How does a small protein grip a surface where a few hydrophobic side chains sit among many polar ones? The site on this SnoaL-like domain protein from Pseudomonadota is mostly helical, with leucine and alanine alongside glutamine, histidine, serine and charged residues. A binder has to cover the greasy parts while compensating any polar group it takes away from water.

Target sequence: MTWQRTSINIRGANAMAETILQKRVLDYFRGVDQEDLALILTTLCQDCLFSVETHGIVLKGHQEISGMFQRLWSKHEWVRHDQFSFVENATNAEIATRFRVTNMLKTGQLVYKSNCNFFTLKDEKFHTVRVYMAGENTLNHADAD

Starting minibinder, 63 residues: RRRLVRIRLKNLTAGAMPGFDDGDIIDAVLQAVPDSDNYVVRYTDPDGDDKQTVLDSSQIEIL

Modelled complex:
């Protein structure tokens, strides 16, 4: 008995290799890395709850979450998120990911983190985002300056 | 390329647009956020730096 394996050109293939939940997470982090606020907001429910669980920070809705990203970007030359590993429960519209964070601060310091996020979705957008962050918190309230 | 529009700011929350106050008129690029009353507002601050923020329709008057 013989089998043939067809090589699939992932660049030319449809998105069947990614789940809908994974695509939303990847779009969100691409927005963060590209400093693209509009892209980030397309992934978030208008009333999204954003919670840094390890540090007790809670932000609600597009305006507060956008303010947090602006503060993040103001302190860094760049940020990067990669090496994603996903666990999802499609029945409950939940996805978790662990990933590498690399932050280049404007001070010249390079910071490496291993983080985990837990997302719930409503209408294909994030309804909750829970962050479990290694080390010092980088996702602060307006008052943390 | 998005076009600049002239807007009047109103109902700003504290710290939303440092260096600006309610009633100020600025030129900005507005990008509507789908399925919401929010806009991504791109503008140049008084120091000449490009900035972005989120305002809702109650905070913007298009002139």
């Amino acid at each position: 008995m013989t089998w043939q394996r067809t090589s699939i050109n992932i660049r030319g293939a449809n998105a069947m290799a990614e789940t809908i939940l994974q695509k939303r997470v990847l779009d969100y982090f691409r927005g963060v890395d590209q400093e693209d606020l509009a892209l980030i907001l397309t992934t978030l429910c208008q009333d999204c709850l954003f919670s840094v669980e390890t540090h007790g920070i809670v932000l609600k809705g597009h305006q507060e979450i956008s303010g947090m990203f602006q503060r993040l970007w103001s302190k860094h030359e760049w940020v990067r998120h990669d090496q994603f590993s996903f666990v999802e429960n499609a029945t409950n519209a939940e996805i978790a990911t662990r990933f590498r964070v690399t932050n280049m601060l404007k001070t010249g310091q390079l910071v490496y983190k291993s983080n985990c996020n837990f997302f719930t979705l409503k209408d294909e957008k994030f309804h909750t985002v829970r962050v479990y962050m290694a080390g010092e918190n980088t996702l602060n309230h307006a008052d943390a300056d | 390329r998005r076009r600049l529009v002239r807007i009047r700011l109103k109902n700003l929350t504290a710290g939303a647009m440092p260096g600006f106050d309610d009633g100020d008129i600025i030129d900005a690029v507005l990008q509507a956020v789908p399925d919401s009353d929010n806009y991504v507002v791109r503008y140049t601050d008084p120091d000449g730096d490009d900035k972005q923020t989120v305002l809702d329709s109650s905070q913007i008057e298009i002139l």

All structures and binding effects described here come from computation, not from measurement.

The starting binder presents its third and fourth strands and nearby loops. Its Val33, Val40 and Val54 rest against target Leu41, Leu37/Ala38 and Gln63/Ser66, respectively, while its Asn38, Gln52 and Gln59 supply hydrogen bonds. Each candidate modifies the incumbent, the best design so far, and is compared with it. Residues belong to the binder unless marked as the target's.

## Candidate 1: positions 13, 15 and 59

The combination p.Thr13Asn/p.Gly15Phe/p.Gln59Glu is predicted to be deleterious. Loop residues Thr13 and Gly15 have no lasting contact, whereas Gln59 hydrogen-bonds to target Gln63. Glutamate cannot donate such a bond, which may matter, but the candidate has no reliable bound pose in which to check.

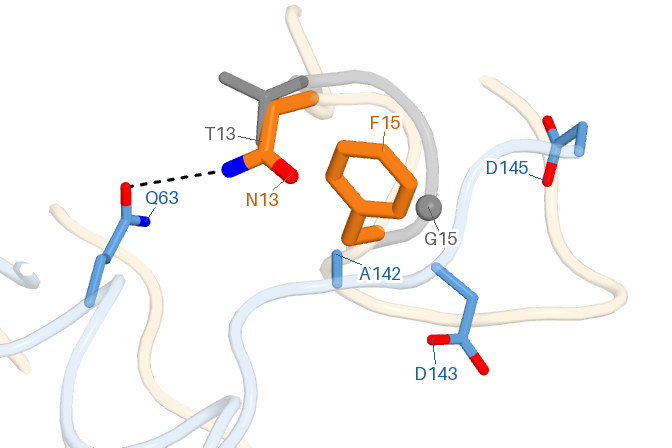
Close-up of p.Gly15Phe/p.Thr13Asn, with old side chains in gray, new ones in orange, and target Gln63, Ala142, Asp143 and Asp145 in blue. Dashes in these pictures mark polar contacts in a single prediction; a bond that most other predictions lack is treated as absent in the text.

## Candidate 2: positions 35 and 42

Predicted affinity is lower for p.Asp35Ala/p.Arg42Gly. Loop residue Asp35 only grazes target Gln46 and Lys125, as Arg42 does target Asp36 and Ala38. The new contacts are uncertain and the old ones explain little, though glycine may loosen strand 3.

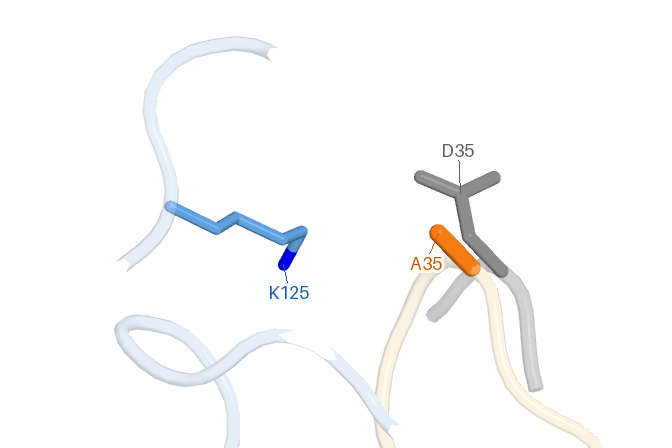
The substitution p.Asp35Ala with target Lys125.

## Candidate 3: positions 36 and 52

The pair p.Ser36Gln/p.Gln52His is strongly disfavored by the calculation. Loop residue Ser36 lies against target Gln46. Gln52, on strand 4, touches target Leu37, hydrogen-bonds to the backbone of target Glu35, and bonds through its own backbone to target Gln70. Either bulkier replacement could upset this fit, and no dependable pose emerges.

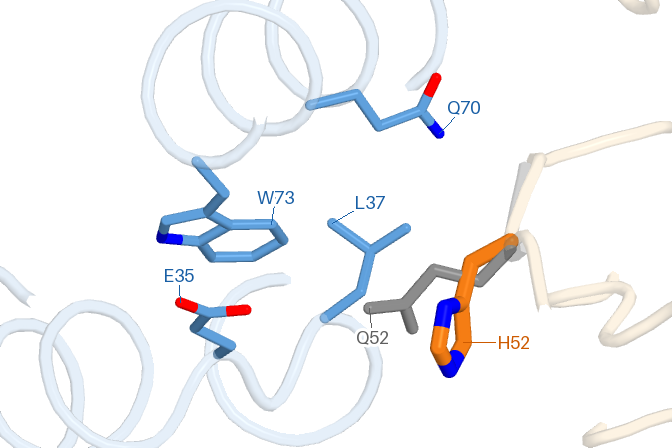
The substitution p.Gln52His, overlaid on the earlier pose, with target Glu35, Leu37, Gln70 and Trp73.

## Candidate 4: positions 35, 38 and 56

With p.Asp35Lys/p.Asn38Phe/p.Asp56Leu, the binder underperforms badly in silico. Its placement is uncertain, but phenylalanine cannot reproduce the hydrogen bond from Asn38, on strand 3, to target His62. Lys35 might also repel target Lys125.

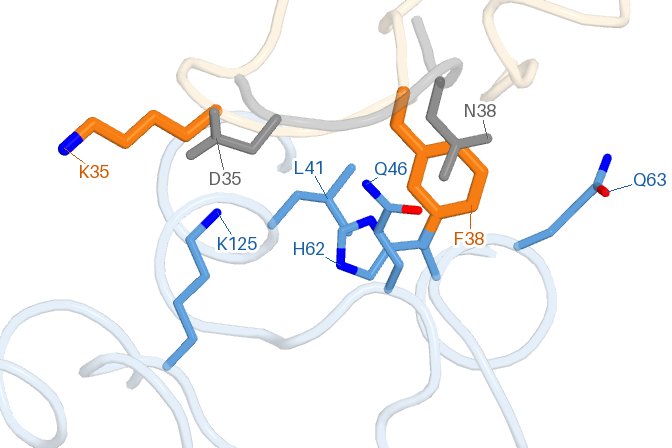
The substitutions p.Asn38Phe/p.Asp35Lys with target Gln46, His62 and Lys125.

## Candidate 5: positions 40, 56 and 59

Together, p.Val40Met/p.Asp56Ile/p.Gln59His are expected to reduce affinity sharply. Compact Val40 covers target Leu37 and Ala38, where methionine may be too long. The bond from Gln59 to target Gln63 is also at risk, and the poorly defined complex cannot distinguish these possibilities.

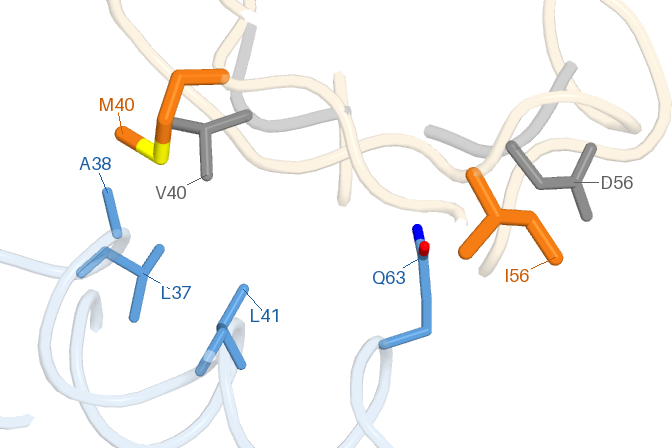
The substitutions p.Val40Met/p.Asp56Ile with target Leu37, Ala38, Leu41 and Gln63.

## Candidate 6: positions 42 and 52

For p.Arg42Val/p.Gln52Ser, predicted affinity is much lower. No trustworthy pose results. Arg42 is peripheral, so suspicion falls on Ser52, probably too short to reach target Glu35 and Leu37 as glutamine does.

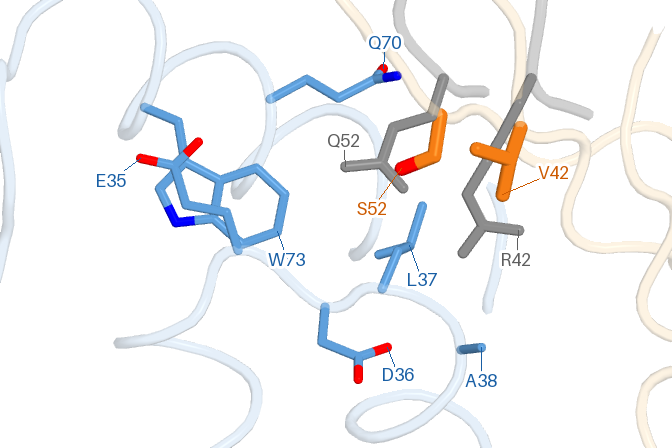
The substitutions p.Gln52Ser/p.Arg42Val with target Glu35, Asp36, Leu37 and Ala38.

## Candidate 7: positions 37 and 59

The calculation disfavors p.Asp37His/p.Gln59Ser. Loop residue Asp37 merely brushes target Gln46, while shortening Gln59 may put target Gln63 out of hydrogen-bonding range. The new contacts remain unresolved.

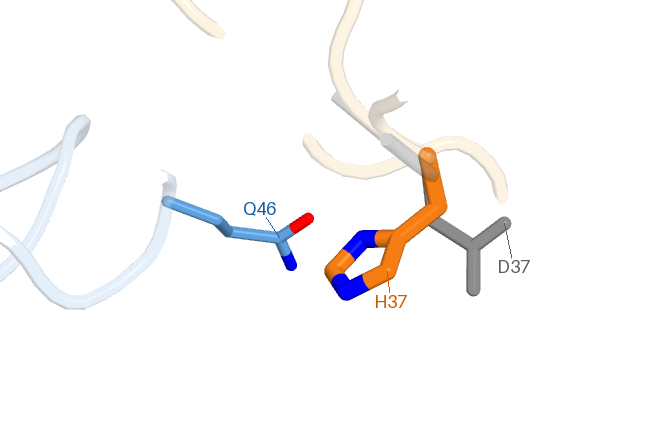
The substitution p.Asp37His with target Gln46.

## Candidate 8: positions 34, 54 and 55

The set p.Pro34Glu/p.Val54Thr/p.Leu55Gln is predicted to be highly deleterious. Pro34 and Leu55 make only glancing contact, but Val54 sits against target Gln63 and Ser66. Threonine keeps its shape while adding a hydroxyl that may be costly to bury, and losing proline may relax the loop. Without a settled pose, both ideas are conjecture.

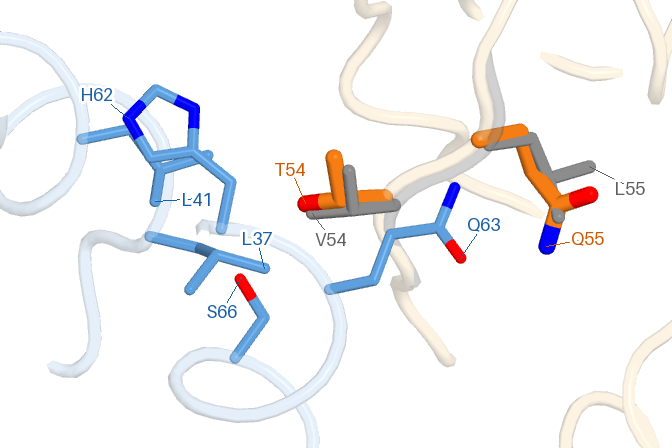
The substitutions p.Val54Thr/p.Leu55Gln, overlaid on the earlier pose, with target Leu41, Gln63 and Ser66.

## Candidate 9: positions 38 and 42

The aromatic pair p.Asn38Tyr/p.Arg42Phe underperforms in silico. It cannot be placed with confidence. Tyrosine can hydrogen-bond, but its hydroxyl probably lies too far out to replace the link from Asn38 to target His62.

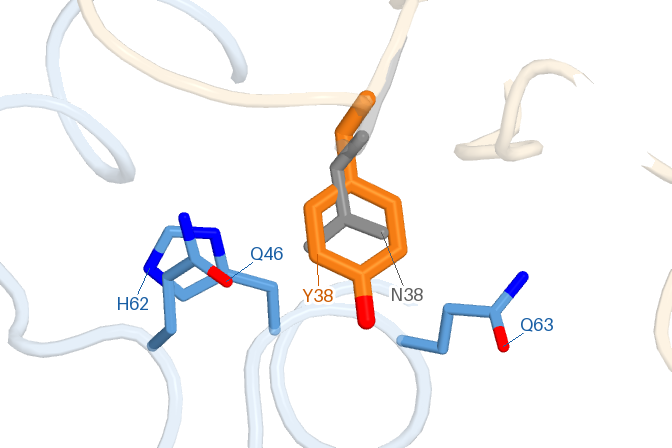
The substitution p.Asn38Tyr with target Gln46, His62 and Gln63.

## Candidate 10: positions 52 and 59

Introducing p.Gln52Lys/p.Gln59Glu is expected to reduce affinity greatly. Two neutral amides that bond to target Glu35 and Gln63 become charged groups, and no clear binding mode remains. Either change could be responsible.

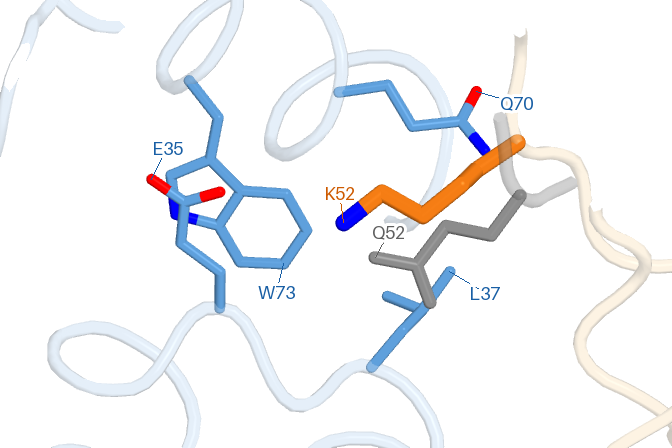
The substitution p.Gln52Lys with target Glu35, Leu37, Gln70 and Trp73.

## Candidate 11: positions 52, 54 and 59

The triple p.Gln52Tyr/p.Val54Ile/p.Gln59Glu is heavily disfavored by the calculation. Extra bulk on strand 4 may crowd target Leu37 and Ser66, while position 59 again loses its amide. The predicted arrangement is too uncertain to confirm this.

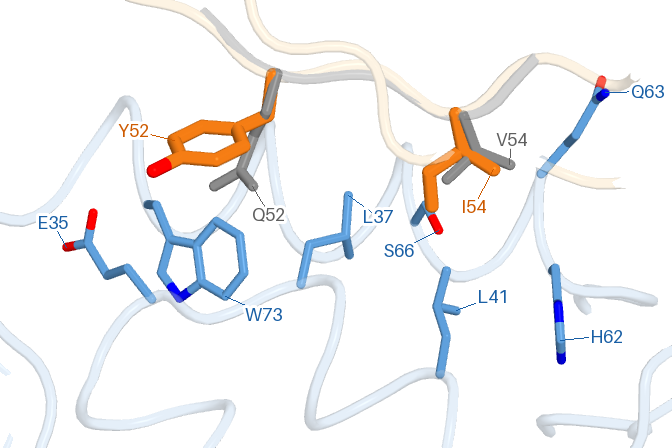
The substitutions p.Gln52Tyr/p.Val54Ile, overlaid on the earlier pose, with target Glu35, Leu37, Gln63 and Ser66.

## Candidate 12: positions 15, 18 and 38

With p.Gly15Phe/p.Pro18Gly/p.Asn38Thr, predicted affinity is much higher, and all three substitutions carry forward into the new incumbent. Thr38 keeps the hydrogen bond to target His62 and now also nestles against that residue. Phe15 reaches target Glu64, where glycine had no lasting contact, and loop position 18 stays off the interface.

Elsewhere, Gln31 meets target Ala38, and the backbones of Pro34 and Asp37 gain hydrogen bonds to target Lys125 and Gln46, respectively. Threonine is short and suits strands, so it may let this stretch settle closer, although the candidate does not isolate its effect.

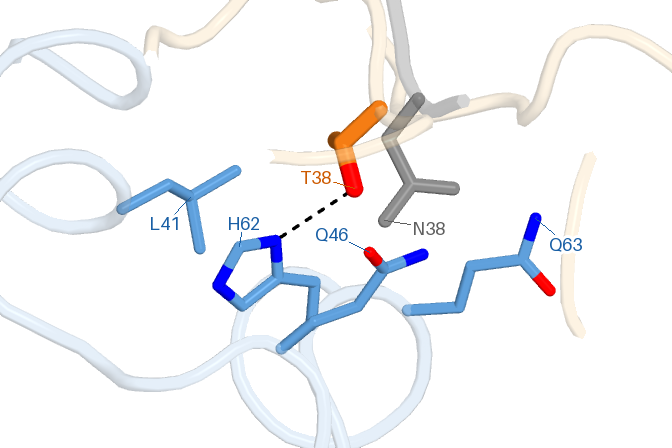
The substitution p.Asn38Thr with target Leu41, Gln46, His62 and Gln63.

## Candidate 13: positions 33, 52 and 54

Against the new incumbent, p.Val33Met/p.Gln52Ile/p.Val54Thr underperforms severely in silico. In that incumbent, Val33 and Val54 both touch target Leu41, and Gln52 lies along target Leu37. Changing all three plausibly spoils the hydrophobic fit, and no convincing pose is found.

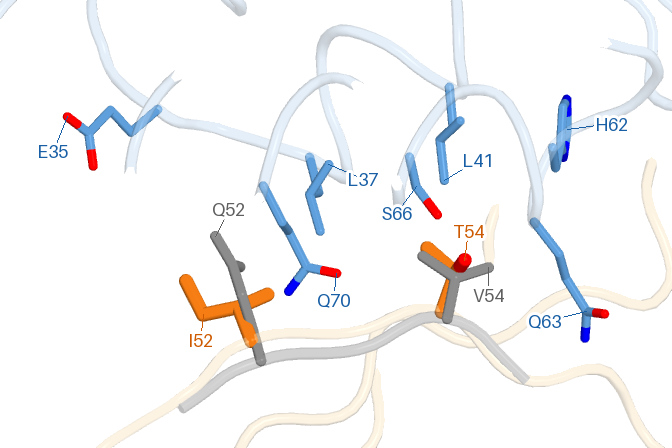
The substitutions p.Gln52Ile/p.Val54Thr, overlaid on the earlier pose, with target Leu37, Leu41, Gln63 and Gln70.

## Candidate 14: positions 52 and 56

The pair p.Gln52Glu/p.Asp56Asn is predicted to be beneficial, and both substitutions join the incumbent. Glu52 retains the contact with target Leu37 and the backbone bond to target Gln70. Asn56, like aspartate, only skims target Gln63.

These unchanged contacts do not explain the gain. Glutamate may be tolerated because it preserves glutamine's shape, and because the bond to target Glu35 is already absent from the preceding incumbent.

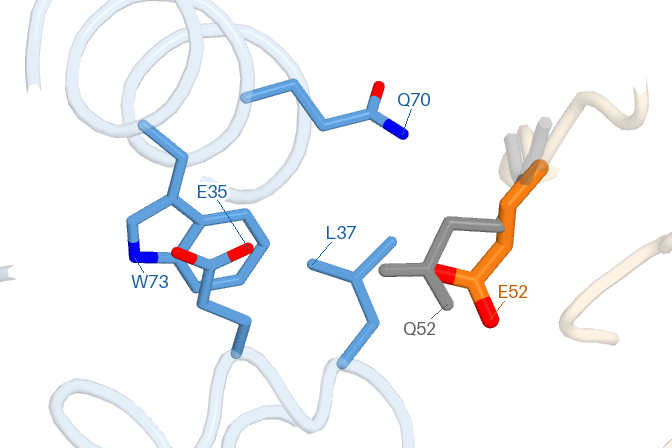
The substitution p.Gln52Glu with target Glu35, Leu37, Gln70 and Trp73.

## Candidate 15: positions 15, 34 and 59

The loop substitutions p.Phe15Gln/p.Pro34Ala/p.Gln59Met are expected to reduce affinity substantially. In the incumbent, Phe15 now leans on target Gln63, Gln59 hydrogen-bonds to the same residue, and Pro34 bonds through its backbone to target Lys125. Losing the ring, the amide or proline's rigidity could each contribute, but the new geometry is undetermined.

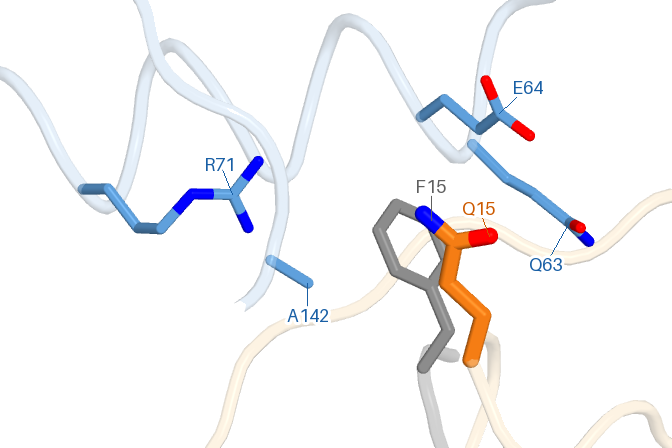
The substitution p.Phe15Gln with target Gln63, Glu64, Arg71 and Ala142.

## Candidate 16: positions 33, 40 and 54

The calculation strongly disfavors p.Val33Trp/p.Val40Ile/p.Val54Gln. All three valines covering target Leu37, Ala38 and Leu41 grow larger, and one turns polar. Overfilling the patch is a reasonable guess, though no credible pose is available to test it.

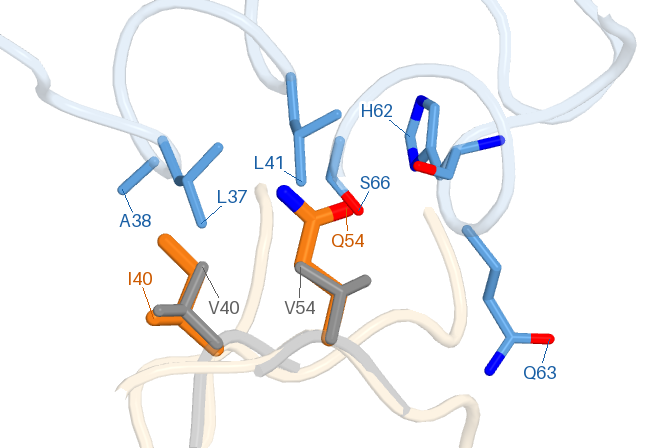
The substitutions p.Val54Gln/p.Val40Ile, overlaid on the earlier pose, with target Leu37, Ala38, Leu41 and Ser66.

## Candidate 17: positions 5, 18 and 38

The set p.Val5Arg/p.Gly18Pro/p.Thr38Ser is predicted to be roughly neutral, so the incumbent stays. Position 5, on strand 1, and position 18 have no lasting contact before or after. Ser38 keeps both interactions with target His62 and adds a hydrogen bond to target Gln46, while Phe15 and Val54 lose their packing against target Gln63. These changes may offset each other, and the result suggests that Gly18 is not essential.

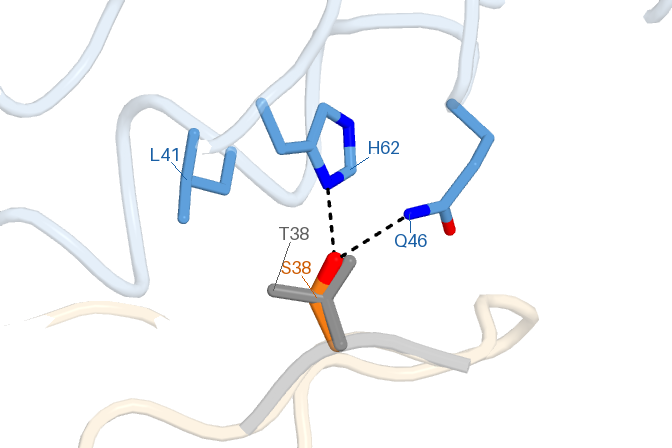
The substitution p.Thr38Ser with target Leu41, Gln46 and His62.

## What the target asks of a binder

The best design is candidate 14, which carries p.Gly15Phe/p.Pro18Gly/p.Asn38Thr/p.Gln52Glu/p.Asp56Asn. It far outperforms the starting binder in silico and has a confidently predicted interface.

Final sequence: RRRLVRIRLKNLTAFAMGGFDDGDIIDAVLQAVPDSDTYVVRYTDPDGDDKETVLNSSQIEIL

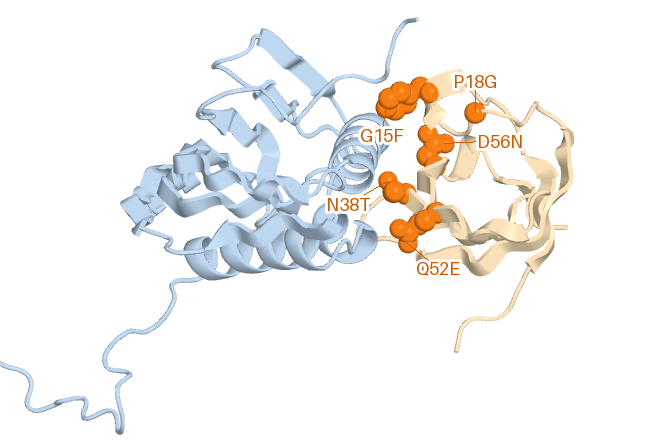
The final complex, with the target in pale blue, the binder in pale orange, and side chains that differ from the start as orange spheres.

Every candidate changes several residues, so preferences at single positions are inferences. The predictions favor compact valines at binder positions 33, 40 and 54 over the target's Leu37, Ala38 and Leu41. At position 38 they favor a small hydroxyl side chain, threonine or serine, facing target His62. At position 52, glutamate or glutamine appears to have a suitable shape to lie along target Leu37 while the backbone bonds to target Gln70.

Around this core, the favored design keeps Gln59 bonded to target Gln63 and offers loop backbone to target Gln46 and Lys125. Phe15 adds packing, although its presence in candidate 1 shows that it does not guarantee a predicted gain.

The calculations argue against combinations that put aromatic rings at position 38, reshape position 52, replace Gln59, or make the three valines larger or more polar.